The target was a TonB C-terminal domain-containing protein from Xanthomonadaceae.

Target sequence: MPACKTPAPDLSPFVVVVQLDAAGRIGRTWRKGNSPLSICVQKTLQGRQLPAPPQTPFLTSFELSFK

Starting antibody Fv, with its heavy chain (HC) and light chain (LC) each numbered sequentially: VH: EVQLVQSGAEVKKPGSSVKVSCKASGYTFSLYVISWVRQAPGQGLEWMGEIMPLVGFTYYAQKFQGRVTITADESTSTAYMELSSLRSEDTAVYYCARDSGNVYGLFEYWGQGTLVTVSS VL: NFMLTQPHSVSESPGKTVTISCTRSSGSIGDDDVQWYQQRPGSAPTTVIYRDSEKPSGVPDRFSGSIDSSSNSASLTISGLKTEDEADYYCQSGDDSLQRGVFGGGTKLTVL

Computed backbone of the complex, before any changes:
Amino acid sequence: MPACKTPAPDLSPFVVVVQLDAAGRIGRTWRKGNSPLSICVQKTLQGRQLPAPPQTPFLTSFELSFK
Amino acid sequence: EVQLVQSGAEVKKPGSSVKVSCKASGYTFSLYVISWVRQAPGQGLEWMGEIMPLVGFTYYAQKFQGRVTITADESTSTAYMELSSLRSEDTAVYYCARDSGNVYGLFEYWGQGTLVTVSS
Amino acid sequence: NFMLTQPHSVSESPGKTVTISCTRSSGSIGDDDVQWYQQRPGSAPTTVIYRDSEKPSGVPDRFSGSIDSSSNSASLTISGLKTEDEADYYCQSGDDSLQRGVFGGGTKLTVL
């Protein structure tokens, strides 16, 4: 998240959906949103380690919105 | 036994649209990406776009942005690719393919292909 | 954005070994997994290699895949060539965030 800061970011809401492998590593990702921030967040999430899921395929989402 | 069965060949005039269907069976349709890949006569494979049916997210190759629409109907387990403003260079075999779901771009299963011919 | 470049054609005799190259124009070949597809005339493509070097069930051991960071390329190697290996071969790569669906131009393998 710190790596995605910009001086004047487009803060439009976006969603990133991720798929975990059996070990909990993020493999596949899908994004709804086209801002540079949303692209950067999707890229930062690829390959991240999360807790191993109870079964595969396992999908979860990250939503980012600003009030 | 995963199967992808596509709609039949079509002949179209320039400026019209075509919509090709891809009916899936043998797996949980919503959990796997469907990609569309075309091949002009004597040419290579060209990725057009994809849909993740569970969430409905679509991605299109820049070349086709604005002309291609990919949709999915979970109730019939069918994906669709519509290409508008057809030109003669759009003459090709259009394939649907199922992505593995955990390896980007691993197309494990392919439809039989749909020939679309664009001529005056 | 990057491109994948393959030779237009290669040929070799039955029983011999052939290597088909796939060179990445920008970024590192190791950044994104490479797949290889075989396509016979009139048929849909089928996977022979995925994740650089993995084989789907049913693909003969004589097919192998590798990557080489120094030449920024992937290779499909077919040993013990058989006439049934005569086909078009495509490499493919890409990722979910930046560039999807990158195919090489294809290589026609002739087995003489």
């Amino acid at each position: 998240m710190p790596a995605c800061k910009t001086p004047a970011p487009d803060l439009s809401p976006f969603v990133v959906v991720v798929q975990l492998d059996a070990a909990g590593r993020i493999g596949r990702t899908w994004r709804k949103g086209n801002s540079p921030l949303s692209i950067c967040v999707q890229k930062t999430l690829q390959g991240r380690q999360l807790p191993a899921p109870p079964q595969t395929p396992f999908l979860t989402s990250f939503e980012l919105s600003f009030k | 036994e995963v199967q992808l069965v596509q709609s039949g060949a079509e002949v179209k005039k320039p400026g019209s649209s075509v919509k090709v269907s891809c009916k899936a069976s043998g797996y949980t349709f919503s959990l796997y990406v469907i990609s569309w890949v075309r091949q002009a006569p004597g040419q290579g494979l060209e990725w057009m776009g994809e849909i993740m049916p569970l969430v409905g997210f679509t991605y299109y190759a820049q070349k086709f942005q604005g002309r291609v629409t990919i949709t999915a109907d979970e109730s019939t387990s069918t994906a669709y690719m519509e290409l508008s403003s057809l030109r003669s260079e759009d003459t090709a075999v259009y394939y649907c393919a199922r992505d593995s779901g955990n390896v980007y771009g691993l197309f494990e299963y392919w439809g039989q292909g749909t020939l679309v011919t664009v001529s005056s | 954005n990057f491109m994948l470049t393959q030779p237009h054609s290669v040929s070799e005799s039955p029983g011999k070994t052939v290597t088909i190259s796939c060179t990445r124009s920008s970024g590192s070949i190791g950044d994104d997994d490479v797949q290889w597809y075989q396509q016979r005339p009139g048929s849909a493509p089928t996977t022979v290699i995925y994740r650089d070097s993995e084989k789907p069930s049913g693909v003969p051991d004589r097919f192998s895949g590798s990557i080489d960071s120094s030449s920024n390329s992937a290779s499909l190697t077919i040993s013990g060539l058989k006439t049934e290996d005569e086909a078009d071969y495509y490499c493919q790569s890409g990722d979910d965030s930046l560039q999807r669906g990158v195919f090489g131009g294809g290589t026609k393998l002739t087995v003489l």

All structures and outcomes here were predicted by a model, and none was checked by experiment.

## Step 1: LC D96N

LC D96N, when placed in the starting design, shifted predicted binding unfavorably. In CDR-L3, the aspartate had formed a salt bridge with target R28 and hydrogen bonds with target T29 and Q42. The variant could not be placed reliably on the target. Asparagine has nearly the same shape but no charge, which suggested that the salt bridge mattered.

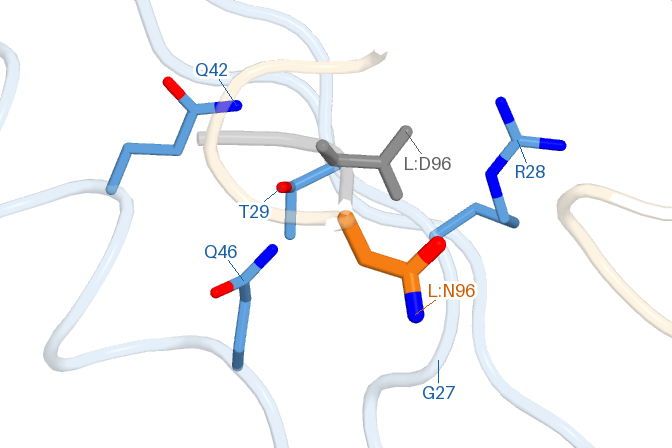
LC D96N laid onto the earlier pose, with the old side chain gray, the new one orange, and target residues including R28, T29 and Q42 blue. These views use one predicted model apiece and draw its polar contacts as dashes; a bond that most other predictions lack is treated as absent in the text.

## Step 2: HC M52D

The HC M52D variant's modelled grip on the target was far looser than before. This CDR-H2 methionine had rested against target W30, and with aspartate no dependable binding pose emerged. Burying a short, charged side chain beside an aromatic ring was probably costly.

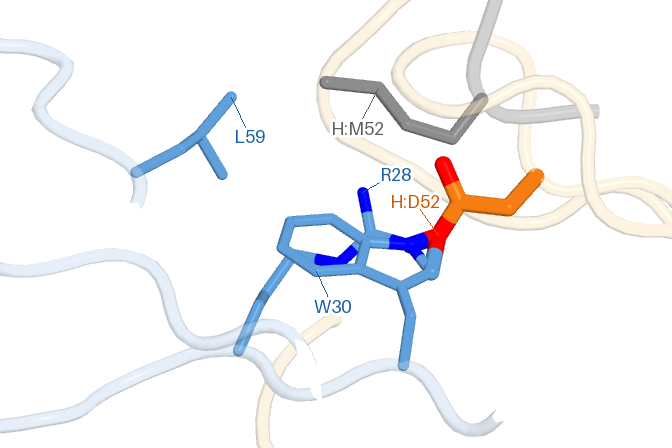
HC M52D with target R28, W30 and L59.

## Step 3: HC Y104H

Under HC Y104H, predicted binding was essentially unaffected. Both rings at this CDR-H3 position lay against target R28. Histidine added a hydrogen bond to the backbone of target G27, and LC R100 gained one to the backbone of target T29. The extra bonds brought no clear benefit, and the starting design remained the running best.

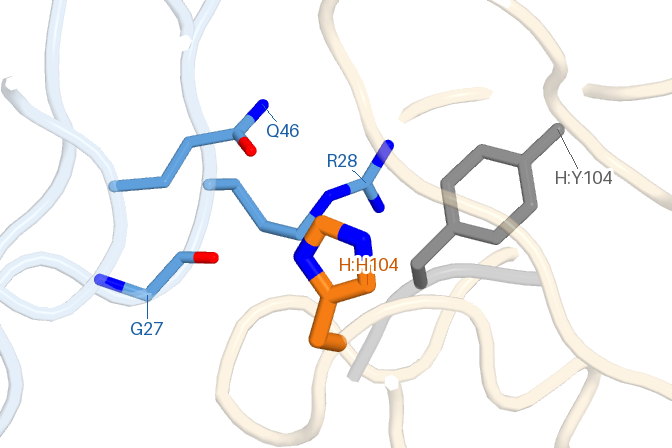
HC Y104H with target G27, R28 and Q46.

## Step 4: HC V103Q

When HC V103Q was applied, contact with the target was expected to weaken. The CDR-H3 valine had only grazed target R28, yet the variant had no reliable pose. The contacts did not explain this loss.

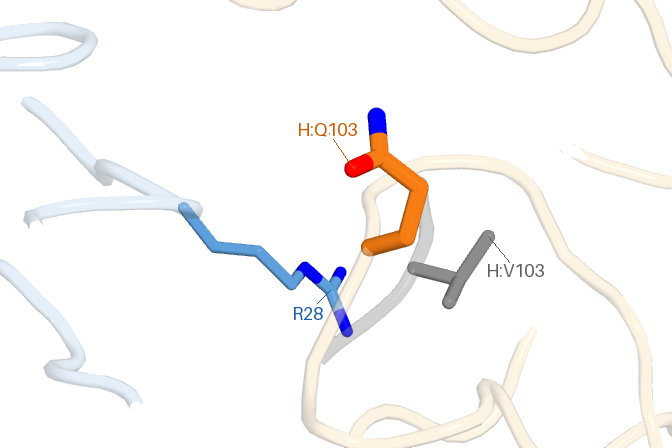
HC V103Q beside target R28.

## Step 5: HC N102D and LC S97T

With HC N102D and LC S97T together, computed affinity stayed about level with the running best. In CDR-H3, asparagine had brushed target Q19 and R28, whereas aspartate made no consistent contact. In CDR-L3, threonine kept serine's packing against target Q42 and K43 and added a hydrogen bond from its backbone to target R31. The mutations may have been neutral or may have offset each other, and neither was kept.

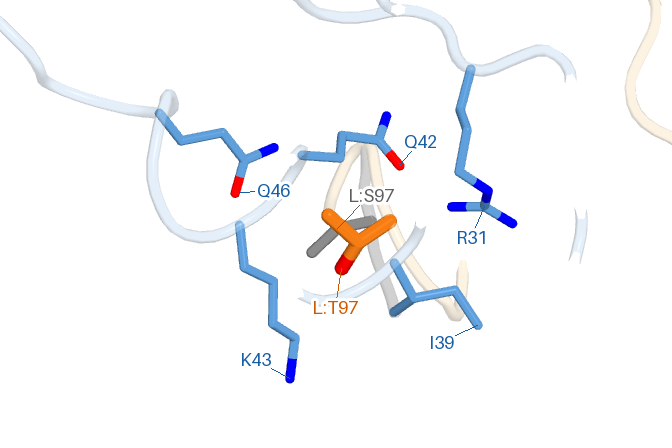
LC S97T with target R31, Q42 and K43.

## Step 6: HC L54F and HC Y59I

HC L54F and HC Y59I, placed together in the running best, moved predicted binding in an unfavorable direction. Within CDR-H2, L54 had scarcely reached target L59, while Y59 had leaned on target W30 and hydrogen-bonded to the backbone of target R31. The variant's pose was uncertain. Losing the tyrosine's ring and hydroxyl was a plausible cause, but the bulkier phenylalanine could also have contributed.

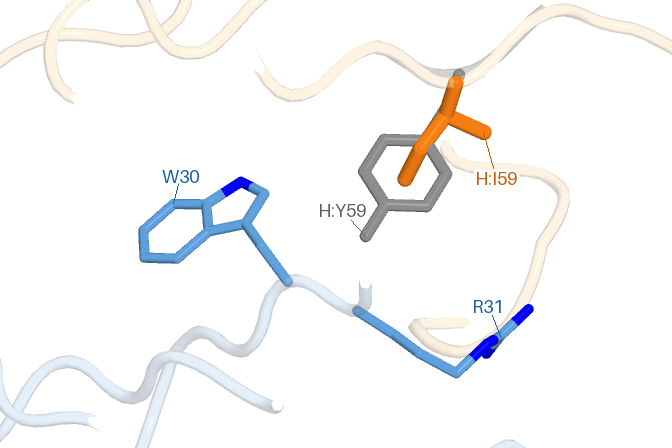
HC Y59I laid onto the earlier pose, with target W30 and R31.

## Step 7: HC Y59E

The HC Y59E variant's predicted grip was looser than that of the running best. No trustworthy pose was obtained, and glutamate was presumably a poor substitute for an aromatic ring against target W30. This time the tyrosine was changed alone, giving more direct evidence of its value.

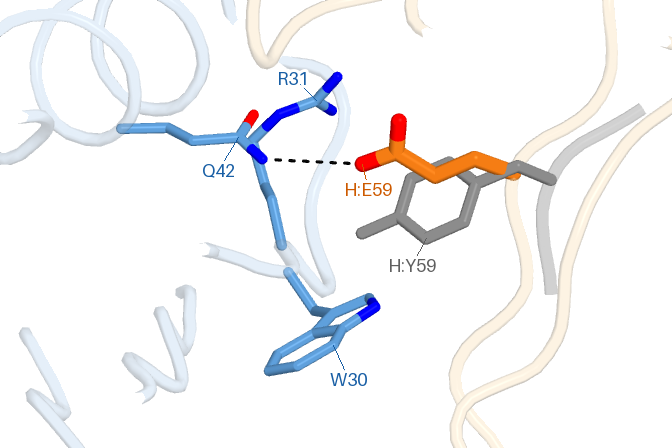
HC Y59E with target W30, R31 and Q42.

## Step 8: HC N102L

Under HC N102L, modelled binding was better. Where asparagine had made only glancing contact, leucine packed against target Q19 and D21. Elsewhere, HC L54 met target L59, HC V55 met target V17, and HC G101 formed a backbone-to-backbone hydrogen bond with target R28. Even polar residues offer carbon surfaces for packing, and leucine may have used these to seat the heavy chain more closely. This variant became the running best.

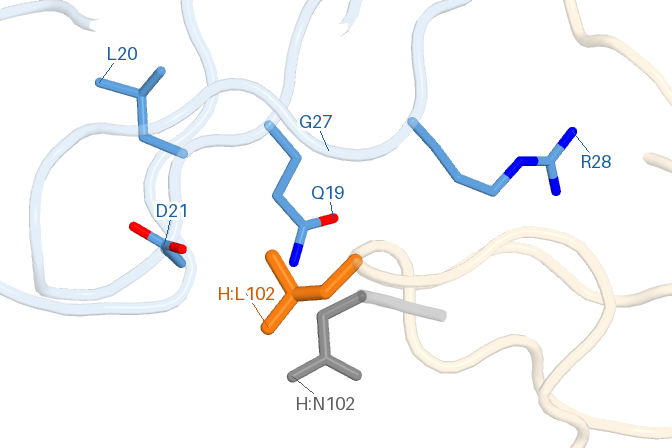
HC N102L with target Q19, D21 and R28.

## Step 9: HC L102Y

With HC L102Y applied, binding was predicted to weaken sharply. Tyrosine still lay against target D21 but lost leucine's contact with target Q19. Its long, rigid side chain probably fitted this site less well, so leucine stayed.

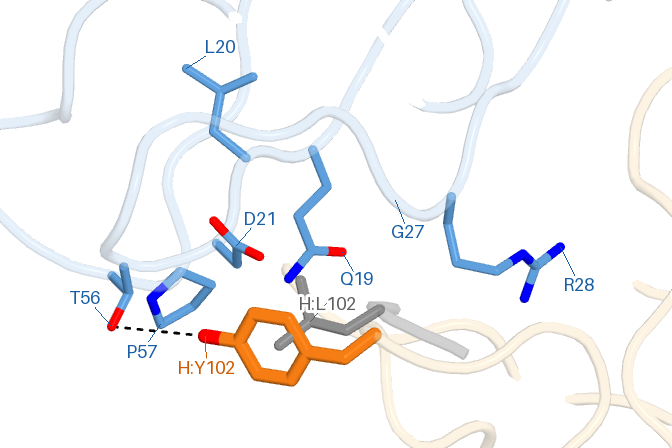
HC L102Y with target Q19, D21 and P57.

## Step 10: HC F57E and LC S97I

For HC F57E combined with LC S97I, computed affinity improved over the running best. In CDR-H2, phenylalanine had touched target V15, V17, W30, R31 and K32, whereas glutamate touched only the oppositely charged K32. The LC isoleucine kept serine's packing on helical target residues Q42 and K43 and reached target Q46, though the backbone hydrogen bond to target R31 was absent.

HC V55 gained contact with target W30, while HC L31, M52 and Y59 lost their packing against target P57, L59 and W30, respectively. Fuller coverage of the helix or a favorable charge near the lysine may have outweighed these losses, but neither mutation was tested alone. Both were carried forward.

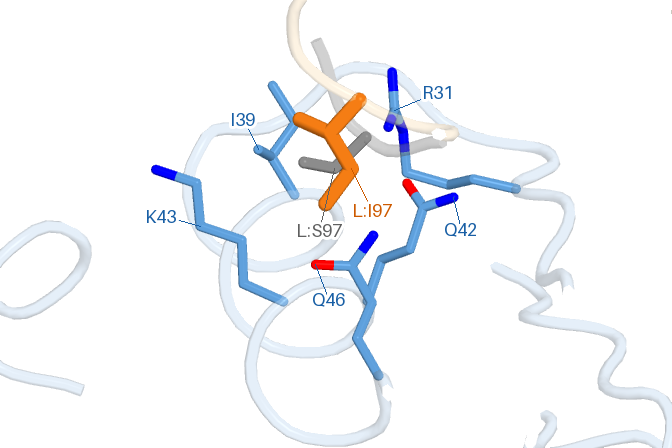
LC S97I with target Q42, K43 and Q46.

## Step 11: HC D99A

HC D99A, introduced into the running best, shifted predicted binding very unfavorably. The CDR-H3 aspartate had packed against target R28 and formed a salt bridge with it. Alanine left no convincing pose, suggesting that the arginine needed this acidic partner even with others nearby.

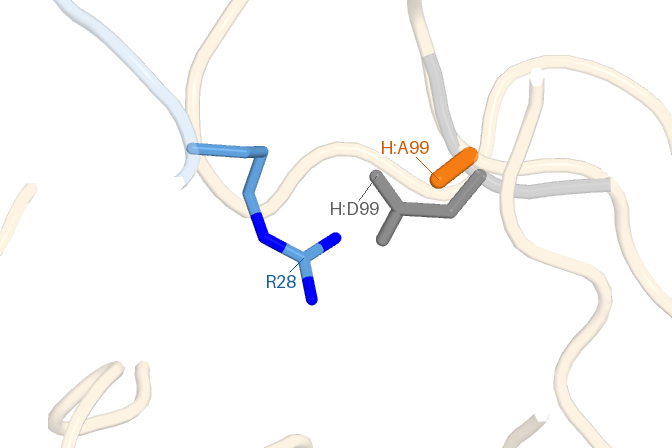
HC D99A beside target R28.

## Step 12: LC D31S

The LC D31S variant's computed grip was hardly tighter or looser than before. Neither residue at this CDR-L1 position made lasting contact with the target, which probably explained why this charge was dispensable. The mutation was not kept.

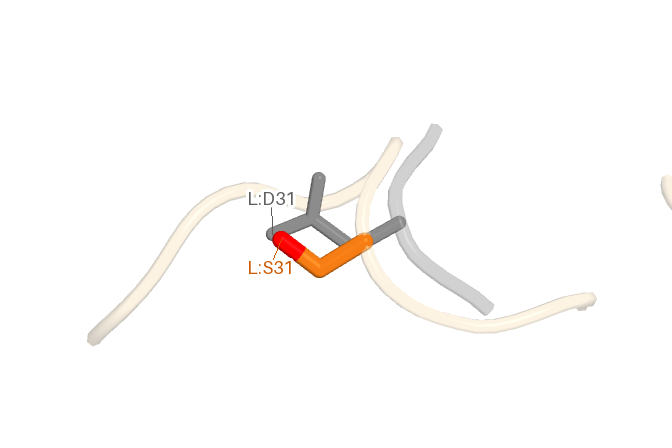
LC D31S, with no target residue close enough to be drawn.

## Step 13: HC E50D

Under HC E50D, predicted binding was far worse. The CDR-H2 glutamate had formed a salt bridge with target R28, and the variant could not be positioned with confidence. Aspartate keeps the charge but is one methylene shorter, so reach and geometry appeared to matter.

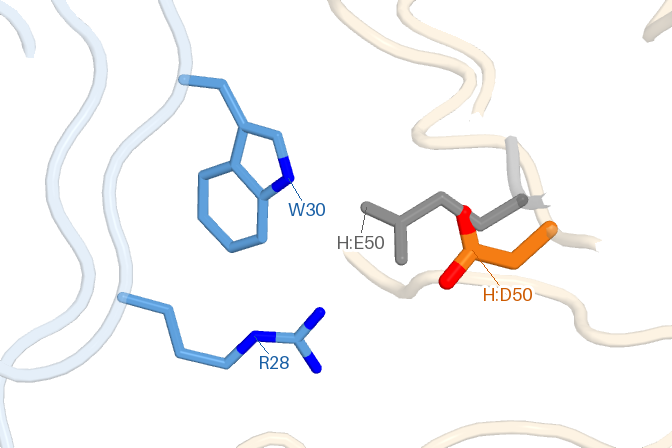
HC E50D with target R28 and W30.

## Step 14: HC G101L

When HC G101L was applied, contact with the target was expected to weaken greatly. This CDR-H3 glycine had bonded backbone to backbone with target R28, and the leucine variant had no dependable pose. A bulky side chain may have blocked that close approach or changed the loop's shape.

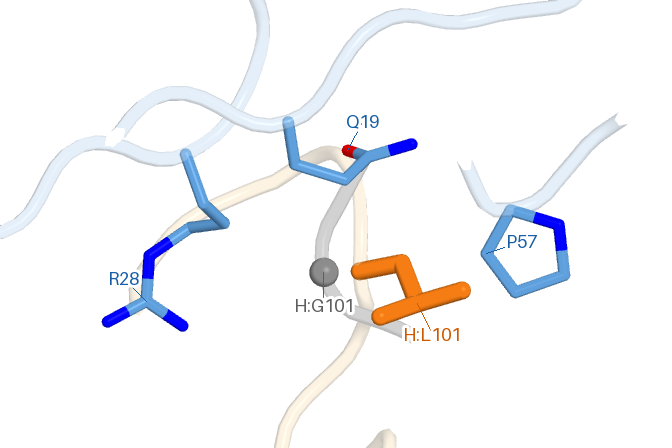
HC G101L with target Q19, R28 and P57.

## Step 15: LC I97L

With LC I97L, modelled affinity fell far below that of the running best. Isoleucine had lain along target Q42, K43 and Q46, but its isomer gave no reliable pose. Since serine and threonine had both been accommodated here, leucine's branching farther from the backbone may have fitted poorly against the helix.

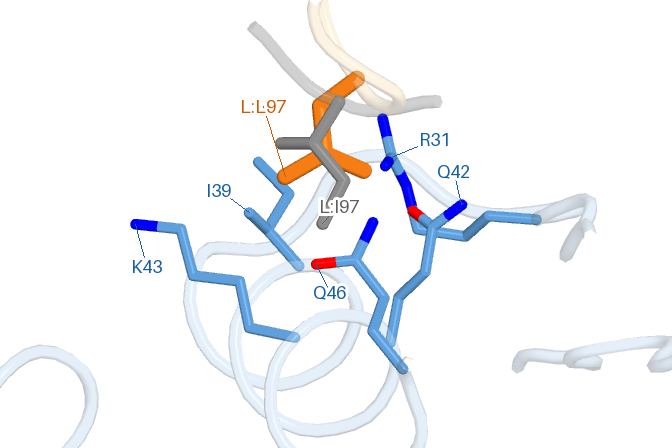
LC I97L laid onto the earlier pose, with target Q42, K43 and Q46.

## Step 16: HC V33A

HC V33A, when placed in the running best, shifted predicted binding favorably. Like valine, alanine at this CDR-H1 position touched target W30. HC Y59 regained its packing on that tryptophan, LC D96 gained hydrogen bonds to target T29 and Q42, and LC R100 no longer sat near the like charge of target R28. The smaller side chain may have let both chains settle more comfortably. This variant became the running best.

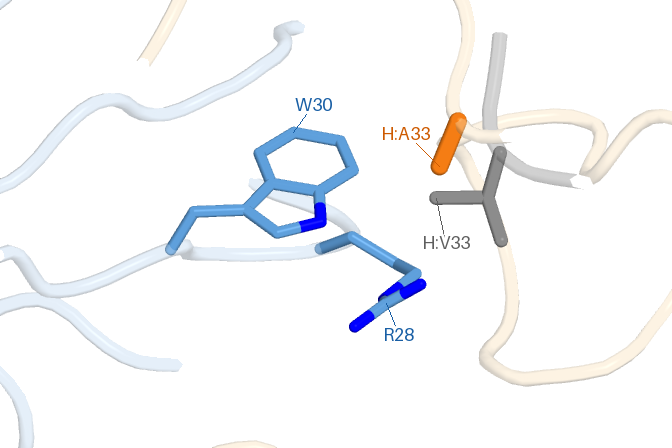
HC V33A with target R28 and W30.

## Step 17: HC E50D and HC G101S

The variant carrying HC E50D and HC G101S had a far looser predicted grip than before. Aspartate kept the salt bridge with target R28 but lost glutamate's hydrogen bond to target W30. Serine touched target Q19 but lacked glycine's backbone bond to target R28.

HC A33, L54 and E57 lost contact with target W30, L59 and K32, respectively, although HC V55 reached that lysine. LC R100 again approached the positive charge of target R28. HC E50D alone had been very damaging in step 13, so the serine's share of the loss remained unclear.

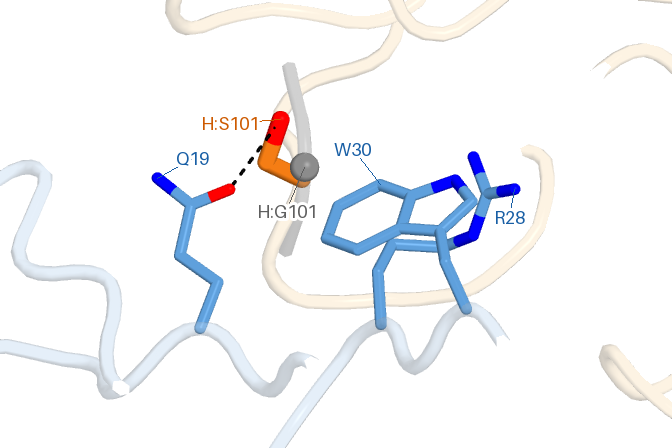
HC G101S with target Q19, R28 and W30.

## Step 18: HC M52L

Under HC M52L, computed binding was about the same. Leucine preserved the packing against target W30 and added target L59, while HC V55 lost contact with the tryptophan. Together with step 2, this suggested that hydrophobic character mattered more here than methionine itself. The running best was unchanged.

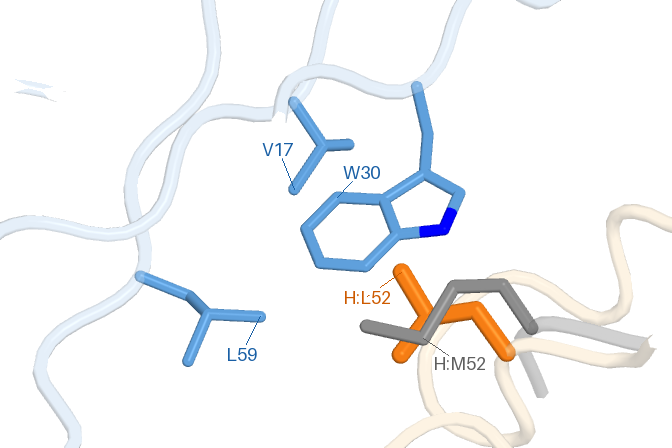
HC M52L with target V17, W30 and L59.

## The overall best

The design from step 16 ranked highest, with far better predicted binding than the start. It carried HC V33A, HC F57E, HC N102L and LC S97I, and its interface was modelled with confidence.

Final sequence: VH: EVQLVQSGAEVKKPGSSVKVSCKASGYTFSLYAISWVRQAPGQGLEWMGEIMPLVGETYYAQKFQGRVTITADESTSTAYMELSSLRSEDTAVYYCARDSGLVYGLFEYWGQGTLVTVSS VL: NFMLTQPHSVSESPGKTVTISCTRSSGSIGDDDVQWYQQRPGSAPTTVIYRDSEKPSGVPDRFSGSIDSSSNSASLTISGLKTEDEADYYCQSGDDILQRGVFGGGTKLTVL

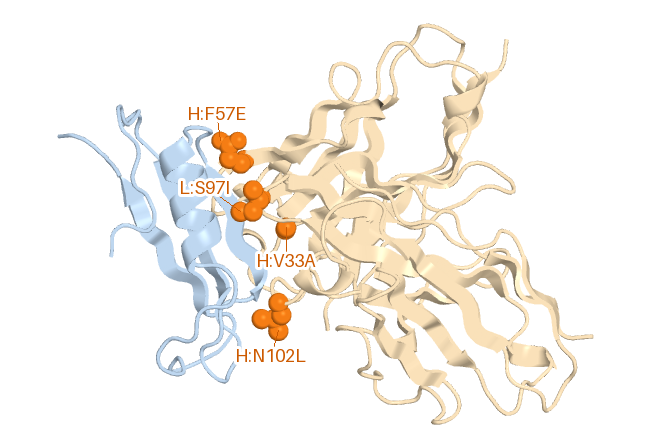
The final complex, with the target pale blue, the binder pale orange and side chains that differ from the start as orange spheres.

## What the target wanted from a binder

The predictions favored acidic side chains around target R28, supplied by HC E50, HC D99 and LC D96, with glycine at HC 101 meeting its backbone and tyrosine or histidine at HC 104 alongside. Around target W30, they favored a small alanine at HC 33, methionine or leucine at HC 52, and tyrosine at HC 59. Leucine was the best residue tried at HC 102, near target D21. Isoleucine at LC 97, against the target helix, and glutamate at HC 57, beside target K32, were favored as a pair.

The predictions argued against neutralizing the arginine's acidic partners, putting acids at HC 52 or 59, placing bulk at HC 101, and using tyrosine at HC 102 or glutamine at HC 103. Even the conservative mutations HC E50D and LC I97L carried large predicted costs, so side-chain length and branching appeared to need as much care as charge.